User: The target is an MmcQ/YjbR family DNA-binding protein: MADWYDVARIAAALPETDEQTPRTWRVRKKRIAWERPLRKADLAALGADAPTGDILGVRVSDEGVKLALVADDPAVYFTTPHFDGYPIVLIRLAAIEPDELEELVTEAWLTQAPATLVEKFLADVQ
The starting binder is a nanobody: QVQLQESGGGLVQAGGSLRLSCAASGTEYTPFYMGWYRQAPGKERELVAGITKRGSTTYADSVKSRFTISRDNAKNTVYLQMNSLKPEDTAVYYCAARLRPSERTLYWGQGTQVTVSS

Predicted starting complex, target first:
């Protein structure tokens, strides 16, 4: 499905987005997507249902979007109590389709990028 | 081929309200992005408001708090609720859509005239 090359490729296509820390992508100084392994408290909270494999954290516009994603496709999207109240969703990277990953990462960029970059990105380009 | 149909434009007095609608057809996909743009005579087309399929919104500073964008993904339709209208809001309003994030160009509607009189 998707892998870390897909995340990097998608992020590289977004204006002023870099990976100064390995597997952490920022537009300017704002984090949009990052490798987020489960910690001991997460594993304890999730128990036997704790996902294995690579996990990507992605910024979303609000907690409502996070909860909708988790409800719609729990095989791909999940959260932990650590993230309660935060607009961040966790993604099982191997379970998400690359086209859907591109939408999520691009949306994260739209929420965090400065207004001038967003306007340019959304402007009609020839 | 994607087609966009605007409706809801017209003549309104300053302080009034209008609701614009735009339906996208000719695609099986929910567009990643839909937005409203406007162009007054002698001016460049400018972004008014945009919304992604998952609900992230962007507004031009000049319309914040007065305009609200929303969408119905099941109908592939985007709406613009325009309140507290001012004469400077007078323009042709265009609906636009982008099917995928990587698409560089927008699909455009024909435009609908909004005229705000004092």
């Amino acid at each position: 499905m998707a892998d870390w090359y897909d995340v990097a490729r998608i992020a590289a296509a977004l204006p002023e987005t870099d990976e100064q820390t390995p597997r952490t992508w920022r537009v300017r100084k704002k984090r949009i997507a990052w490798e987020r392994p489960l910690r001991k408290a997460d594993l304890a909270a999730l128990g036997a249902d704790a996902p294995t494999g690579d996990i990507l954290g992605v910024r979303v516009s609000d907690e409502g979007v996070k909860l909708a994603l988790v409800a719609d496709d729990p095989a791909v999207y999940f959260t932990t109590p650590h993230f309660d109240g935060y607009p961040i969703v966790l993604i099982r990277l191997a379970a998400i389709e690359p086209d859907e990953l591109e939408e999520l990462v691009t949306e994260a960029w739209l929420t965090q990028a400065p207004a001038t970059l967003v306007e340019k990105f959304l402007a009609d380009v020839q | 081929q994607v087609q966009l149909q605007e409706s809801g434009g017209g003549l309104v007095q300053a302080g009034g309200s209008l609701r614009l609608s735009c339906a996208a057809s000719g695609t099986e996909y929910t567009p990643f992005y839909m937005g409203w743009y406007r162009q007054a005579p002698g001016k460049e087309r400018e972004l008014v408001a945009g919304i992604t399929k998952r609900g992230s919104t962007t507004y031009a500073d000049s319309v914040k708090s007065r305009f609200t964008i929303s969408r119905d993904n099941a109908k592939n339709t985007v709406y613009l609720q325009m309140n507290s209208l001012k004469p400077e809001d007078t323009a042709v309003y265009y609906c636009a859509a982008r099917l995928r994030p990587s698409e560089r160009t927008l699909y455009w509607g024909q435009g609908t005239q909004v005229t705000v009189s004092s």
Where do they meet?

Model: The nanobody covers an acidic helix carrying target Glu103 and Glu107, a following helix with Val118 and Leu122, and the tail around Asp124. Numbering is sequential along each chain, with no antibody scheme. All structures and outcomes here are computed predictions, plausible but untested by experiment.

User: Binder Ser56, in CDR2, lies against target Glu107 and hydrogen-bonds to it through its backbone. Does Ser56 to Tyr improve binding?

Model: Yes, it is a predicted improvement and becomes the incumbent. Tyrosine rests on target Leu110 and Thr111 and hydrogen-bonds to the Leu110 backbone, while binder Arg54 picks up a backbone bond to Glu107. Covering this partly nonpolar patch probably helps.

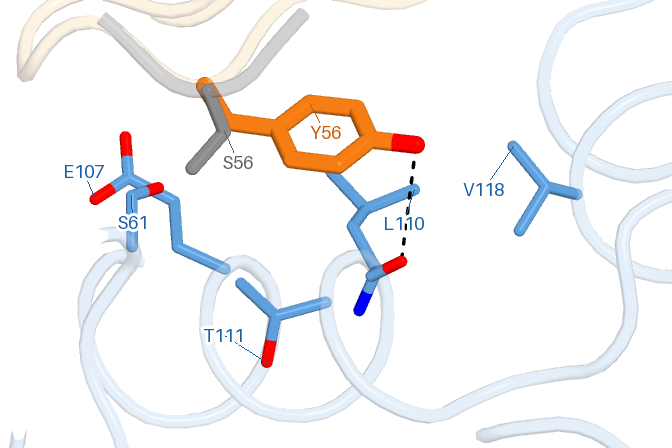
Ser56 to Tyr near target Glu107, Leu110 and Thr111, with the old side chain gray, the new one orange and target residues blue. These views use one predicted model apiece and draw its polar contacts as dashes; the discussion ignores those that don't recur across predictions.

User: Binder Arg54, in CDR2, forms salt bridges with target Glu100 and Glu103 and contacts Leu104 and Glu107. Leu106, in CDR3, touches target Asp124. How would affinity compare with Arg54 to Ser and Leu106 to Tyr?

Model: Predicted affinity is far lower. Serine only hydrogen-bonds to target Glu107, and tyrosine bonds to the Leu122 backbone. Losing a long, positive side chain among glutamates is the likely cost, though the changes come together.

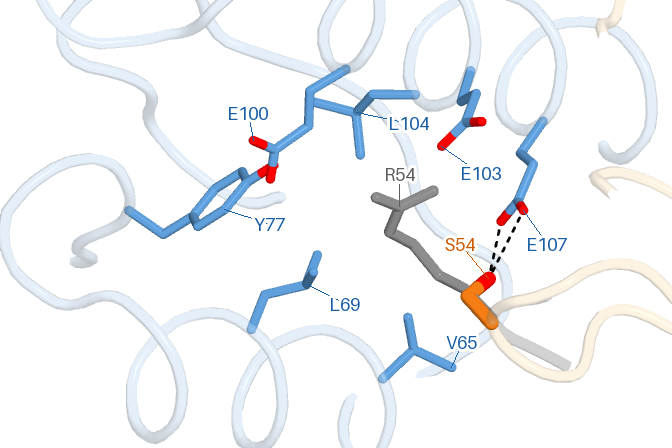
Arg54 to Ser, with target Glu100, Glu103, Leu104 and Glu107.

User: Binder Thr58, in CDR2, grazes target Leu122, and Thr105, in CDR3, brushes Asp124 and Val125. Would Thr58 to Tyr with Thr105 to Glu be an upgrade?

Model: Yes, a modelled upgrade, and both enter the incumbent. Tyrosine spreads over target Val118, Glu119 and Leu122 and hydrogen-bonds to Glu119, while glutamate hardly reaches Gln126. The broader coverage may explain the gain, but neither change is isolated.

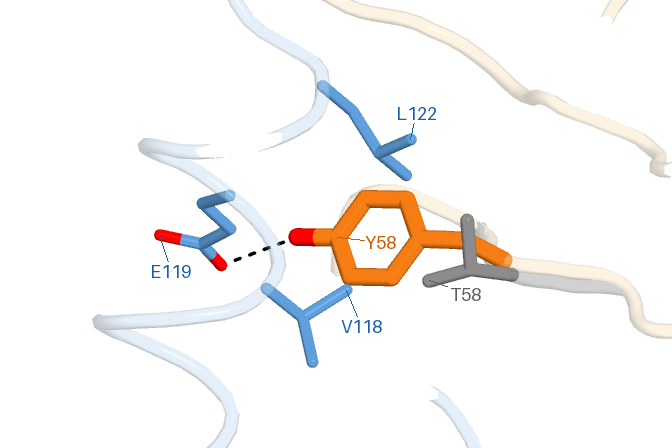
Thr58 to Tyr, with target Val118, Glu119 and Leu122.

User: Binder Phe32, in CDR1, rests on target Glu103, Thr106 and Glu107, and Tyr56 covers Leu110 and Thr111. Is Phe32 to Lys with Tyr56 to Gln an improvement?

Model: No, it is a large predicted step backward. Lysine touches only target Glu103, glutamine shifts to Ser61, and binder Thr52 and Arg54 lose hydrogen bonds to Glu107. Flexible polar side chains probably cover this helix less well than the rings.

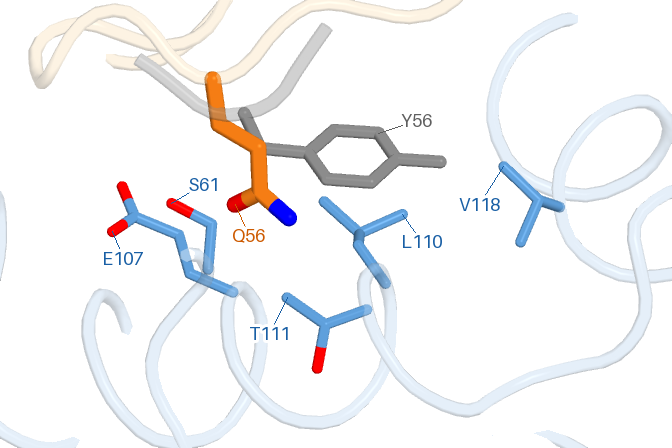
Tyr56 to Gln, with target Ser61, Leu110 and Thr111.

User: Binder Lys53, in CDR2, lies against target Glu103 in a salt bridge, and Arg104, in CDR3, skims Val125. What happens to affinity with Lys53 to Arg and Arg104 to Phe?

Model: It is expected to fall sharply. Arg53 keeps the salt bridge but loses the close packing, and phenylalanine finds no lasting contact. Removing a positive charge near an acidic target may hurt, but the contacts hardly explain so large a drop.

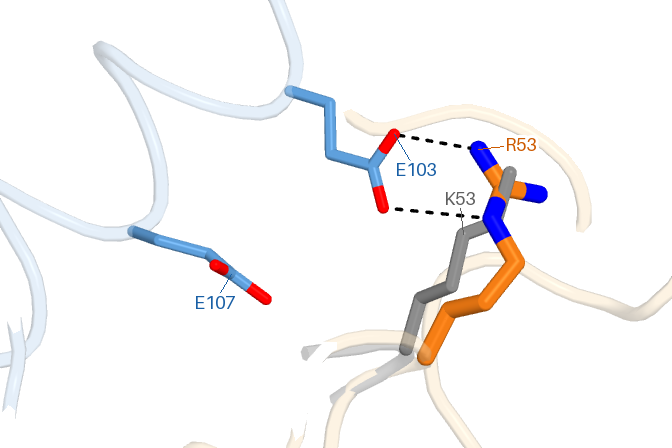
Lys53 to Arg, with target Glu103 and Glu107.

User: Binder Tyr56 covers target Leu110 and Thr111, and Tyr58 spans Val118, Glu119 and Leu122. Suppose we swap Tyr56 to Ser and Tyr58 to Asn. Is that an upgrade?

Model: No, a severe predicted downgrade. Serine hydrogen-bonds to target Ser61 and Glu107 but leaves the Leu110 patch, and asparagine keeps only Val118 and Leu122. The reversal at 56 plausibly contributes, since serine already fared worse than tyrosine there.

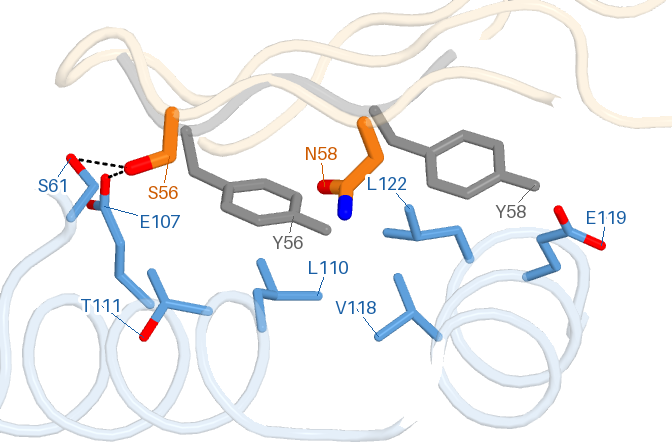
Tyr56 to Ser and Tyr58 to Asn, with target Glu107, Leu110, Val118 and Leu122.

User: Binder Lys53 pairs with target Glu103, and Leu106 now only brushes Leu122, Ala123 and Asp124. Does Lys53 to Tyr with Leu106 to Ile improve on the incumbent?

Model: No, the model puts it a step behind. Tyrosine merely grazes target Glu103 and Glu107, while isoleucine settles on Val125. Binder Arg100 gains a salt bridge to Glu103, but perhaps this cannot replace the lysine's.

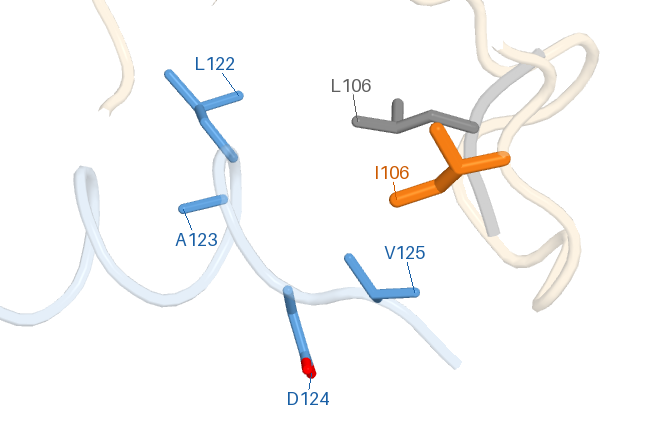
Leu106 to Ile, with target Leu122, Ala123, Asp124 and Val125.

User: Binder Phe32 sits on target Glu103, Thr106 and Glu107. Imagine Phe32 to Met alone. How does affinity compare?

Model: It is predicted to be lower. Methionine keeps target Glu103 and Thr106 but misses Glu107, and binder Arg54 and Arg98 lose hydrogen bonds to Glu107 and Phe121, respectively. The rigid ring may steady its neighbors as well as cover the helix.

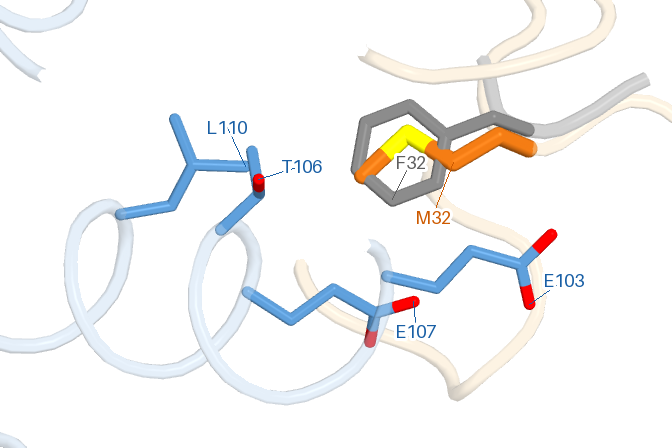
Phe32 to Met, with target Glu103, Thr106 and Glu107.

User: Binder Tyr56 covers target Leu110 and Thr111, with a bond to the Leu110 backbone, and Leu106 skims the tail. Would Tyr56 to Val with Leu106 to Tyr be an upgrade?

Model: Yes, a computed upgrade, and the incumbent takes both. Valine gives up that bond but nestles against target Glu107, Leu110 and Thr111. Tyr106 hydrogen-bonds to the target's Leu122 backbone, while binder Tyr58 loses its bond to Glu119. A snug fit at 56, the new backbone bond, or both could be responsible.

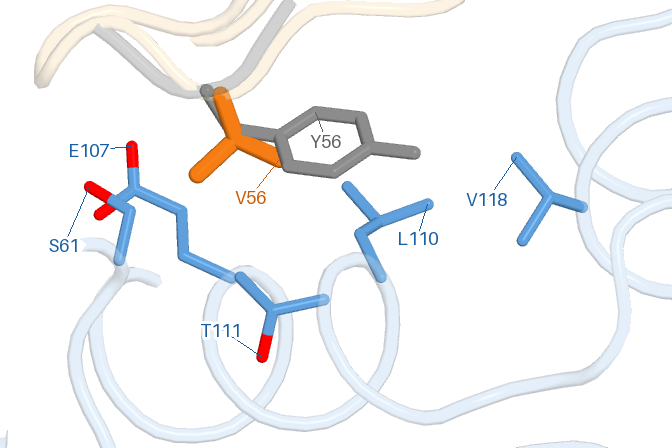
Tyr56 to Val, with target Glu107, Leu110 and Thr111.

User: Binder Arg100, in CDR3, forms a salt bridge with target Asp99. Is Arg100 to Lys an improvement?

Model: No, it is predicted to be on par, so arginine stays. Lysine scarcely reaches Asp99, suggesting that this bridge adds little, or that keeping the charge is enough.

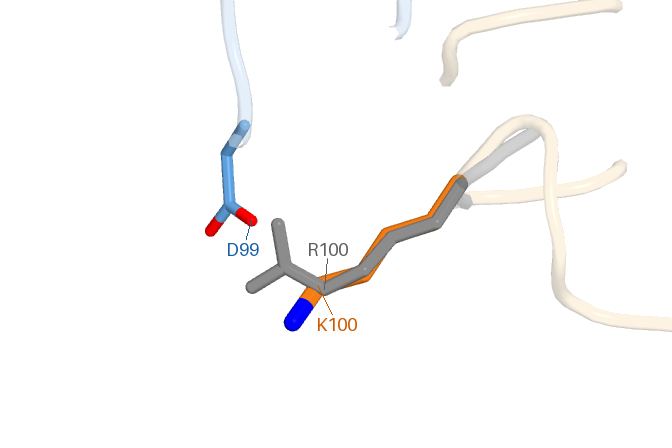
Arg100 to Lys, with target Asp99.

User: Binder Val56 sits against target Glu107, Leu110 and Thr111. How would Val56 to Arg affect affinity?

Model: Modelled affinity is much lower. Arginine contacts target Leu110 and Thr111 and bonds to the Leu110 backbone, but binder Arg54 loses its salt bridge to Glu107. Tyrosine made the same direct contacts, so they alone cannot explain the drop. A charge may sit poorly on this patch.

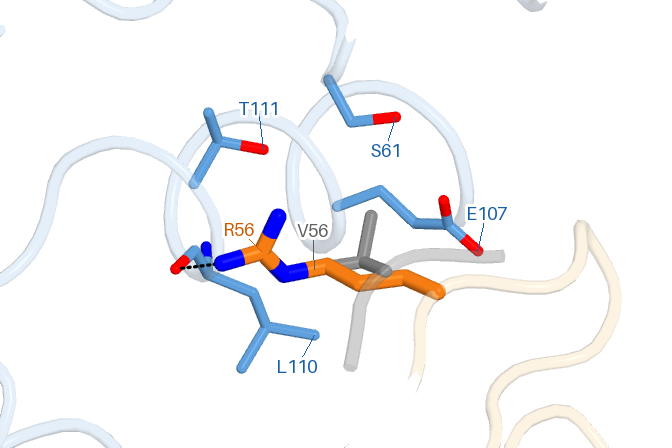
Val56 to Arg, with target Glu107, Leu110 and Thr111.

User: Binder Tyr58 lies across target Val118, Glu119 and Leu122, and Leu99, in CDR3, grazes Glu103. Is swapping Tyr58 to Val and Leu99 to Met an upgrade?

Model: No, the prediction is more of a wash, and the incumbent stays. Valine retains target Val118 and Leu122, and methionine makes no persistent contact. Covering those nonpolar residues may matter more than reaching Glu119.

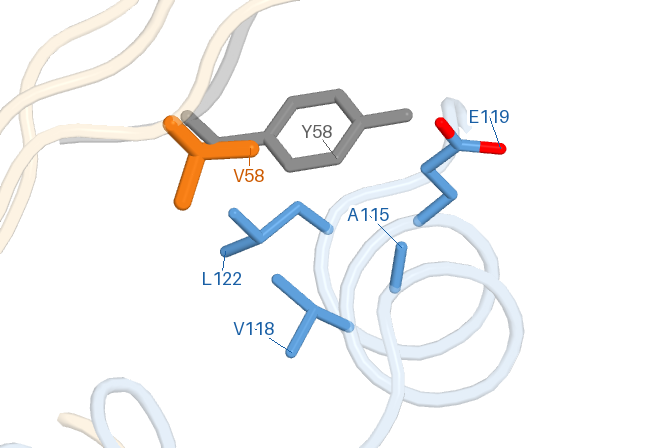
Tyr58 to Val, with target Val118, Glu119 and Leu122.

User: Binder Lys53 bridges to target Glu103, and Pro101, in CDR3, rests on Glu102, Glu103 and Thr106. Does Lys53 to Asn with Pro101 to Gly improve binding?

Model: No, it is an expected step backward. Asparagine only brushes target Glu103 and Glu107, and glycine trades proline's packing for a backbone bond to Glu103. The lost salt bridge or a looser loop could each cost something.

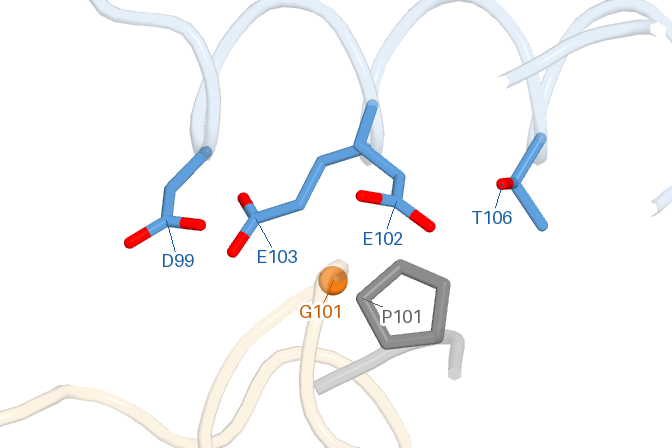
Pro101 to Gly, with target Glu102, Glu103 and Thr106.

User: Binder Tyr58 covers target Val118, Glu119 and Leu122, and Pro101 meets Glu102, Glu103 and Thr106. How does affinity compare with Tyr58 to Phe and Pro101 to Glu?

Model: Predicted affinity is roughly unchanged, so neither is kept. Phenylalanine holds target Val118 and Leu122, and glutamate touches Glu102 and Thr106, despite sharing Glu102's charge. The hydroxyl at 58 and the proline both look dispensable, unless opposing effects cancel.

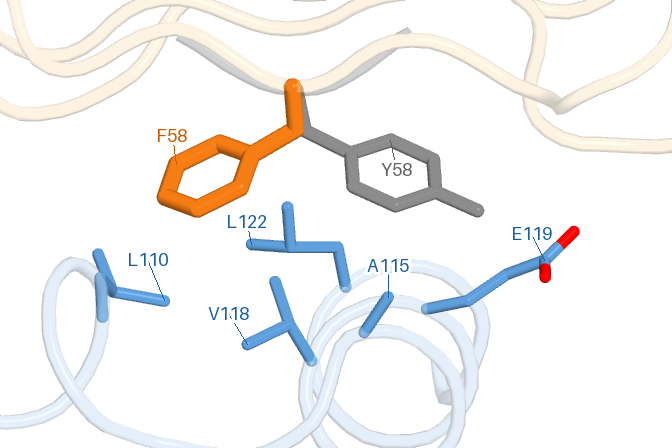
Tyr58 to Phe, with target Val118, Glu119 and Leu122.

User: Binder Tyr33, in CDR1, touches target Leu122. Arg54 now forms salt bridges with Glu103 and Glu107 and lies against Leu104. Would Tyr33 to His with Arg54 to Ser be an upgrade?

Model: No, a steep modelled downgrade. Histidine keeps target Leu122, but serine again offers only a hydrogen bond to Glu107. Both candidates with Ser54 fare very poorly, which points toward the missing arginine without isolating it.

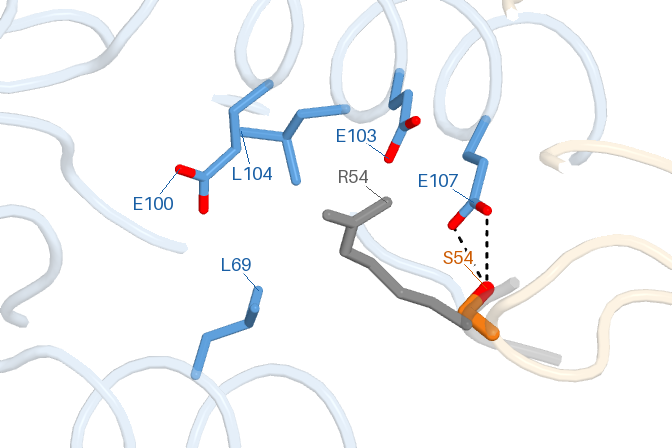
Arg54 to Ser, with target Glu103, Leu104 and Glu107.

User: Binder Arg54 pairs with target Glu103 and Glu107, and Ser102, in CDR3, skims Glu102. Is Arg54 to Phe with Ser102 to Asn an improvement?

Model: No, it is predicted to be worse. Phenylalanine lies against target Leu69, Glu103, Leu104 and Glu107, and asparagine hydrogen-bonds to Glu102. The ring may replace arginine's bulk, but cannot supply its salt bridges.

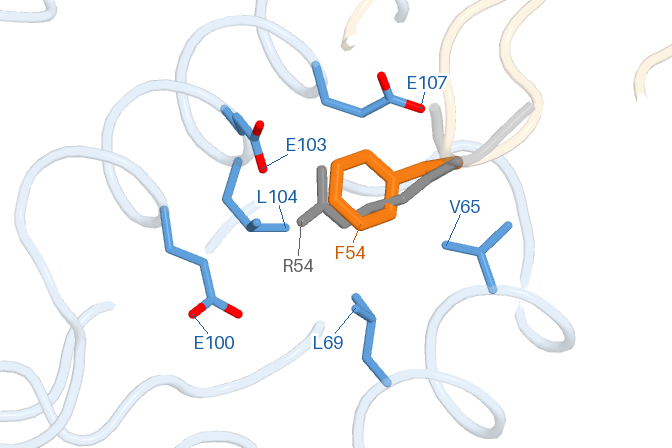
Arg54 to Phe, with target Leu69, Glu103, Leu104 and Glu107.

User: Binder Val56 contacts target Glu107, Leu110 and Thr111. Imagine only Val56 to Ile. How does affinity compare?

Model: Computed affinity is lower. Isoleucine touches the same residues, while binder framework residues Arg45 and Trp108 lose target Asp124. The local contacts do not explain this, and since the larger tyrosine can fit here, size alone does not either.

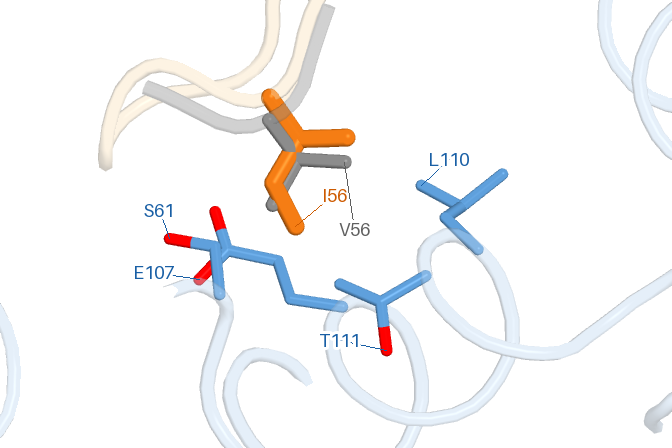
Val56 to Ile, with target Glu107, Leu110 and Thr111.

User: Which design is best overall?

Model: The incumbent with Val56, Tyr58, Glu105 and Tyr106. It is predicted to bind far better than the start, with a confidently modelled interface.
Its sequence is: QVQLQESGGGLVQAGGSLRLSCAASGTEYTPFYMGWYRQAPGKERELVAGITKRGVTYYADSVKSRFTISRDNAKNTVYLQMNSLKPEDTAVYYCAARLRPSEREYYWGQGTQVTVSS

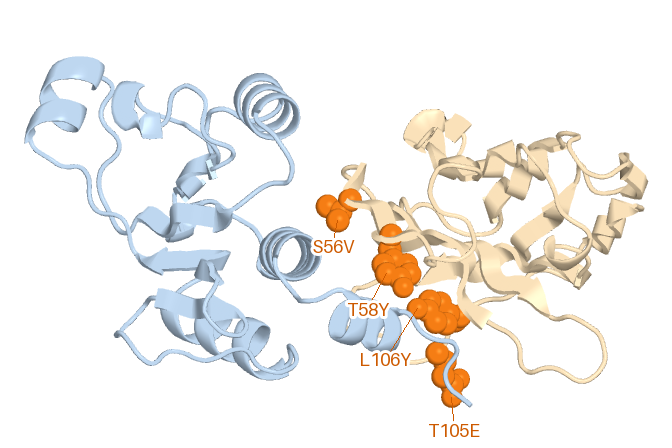
The whole final complex, with the target pale blue, the binder pale orange and side chains that differ from the start as orange spheres.

User: What does this target want from a binder?

Model: The predictions favor positive side chains facing target Glu103 and Glu107, supplied by binder Lys53 and Arg54, alongside a hydrogen bond from Thr52 and the ring of Phe32. Every candidate replacing Lys53 or Arg54 is predicted to be worse, though each carries another change.

At target Leu110 and Thr111, they favor an uncharged side chain with nonpolar surface at binder position 56: valine in the best design, or tyrosine. Over target Val118 and Leu122, position 58 appears to accept tyrosine, phenylalanine or valine. Binder Tyr37, Arg98 and Tyr106 bond to the target backbone at Phe121 and Leu122, while Arg45 and Trp108 hold Asp124. Binder positions 99 and 100 appear to tolerate conservative changes.

The predictions argue against stripping charge from binder positions 53 and 54, replacing the ring at 32, or putting serine, arginine or isoleucine at 56.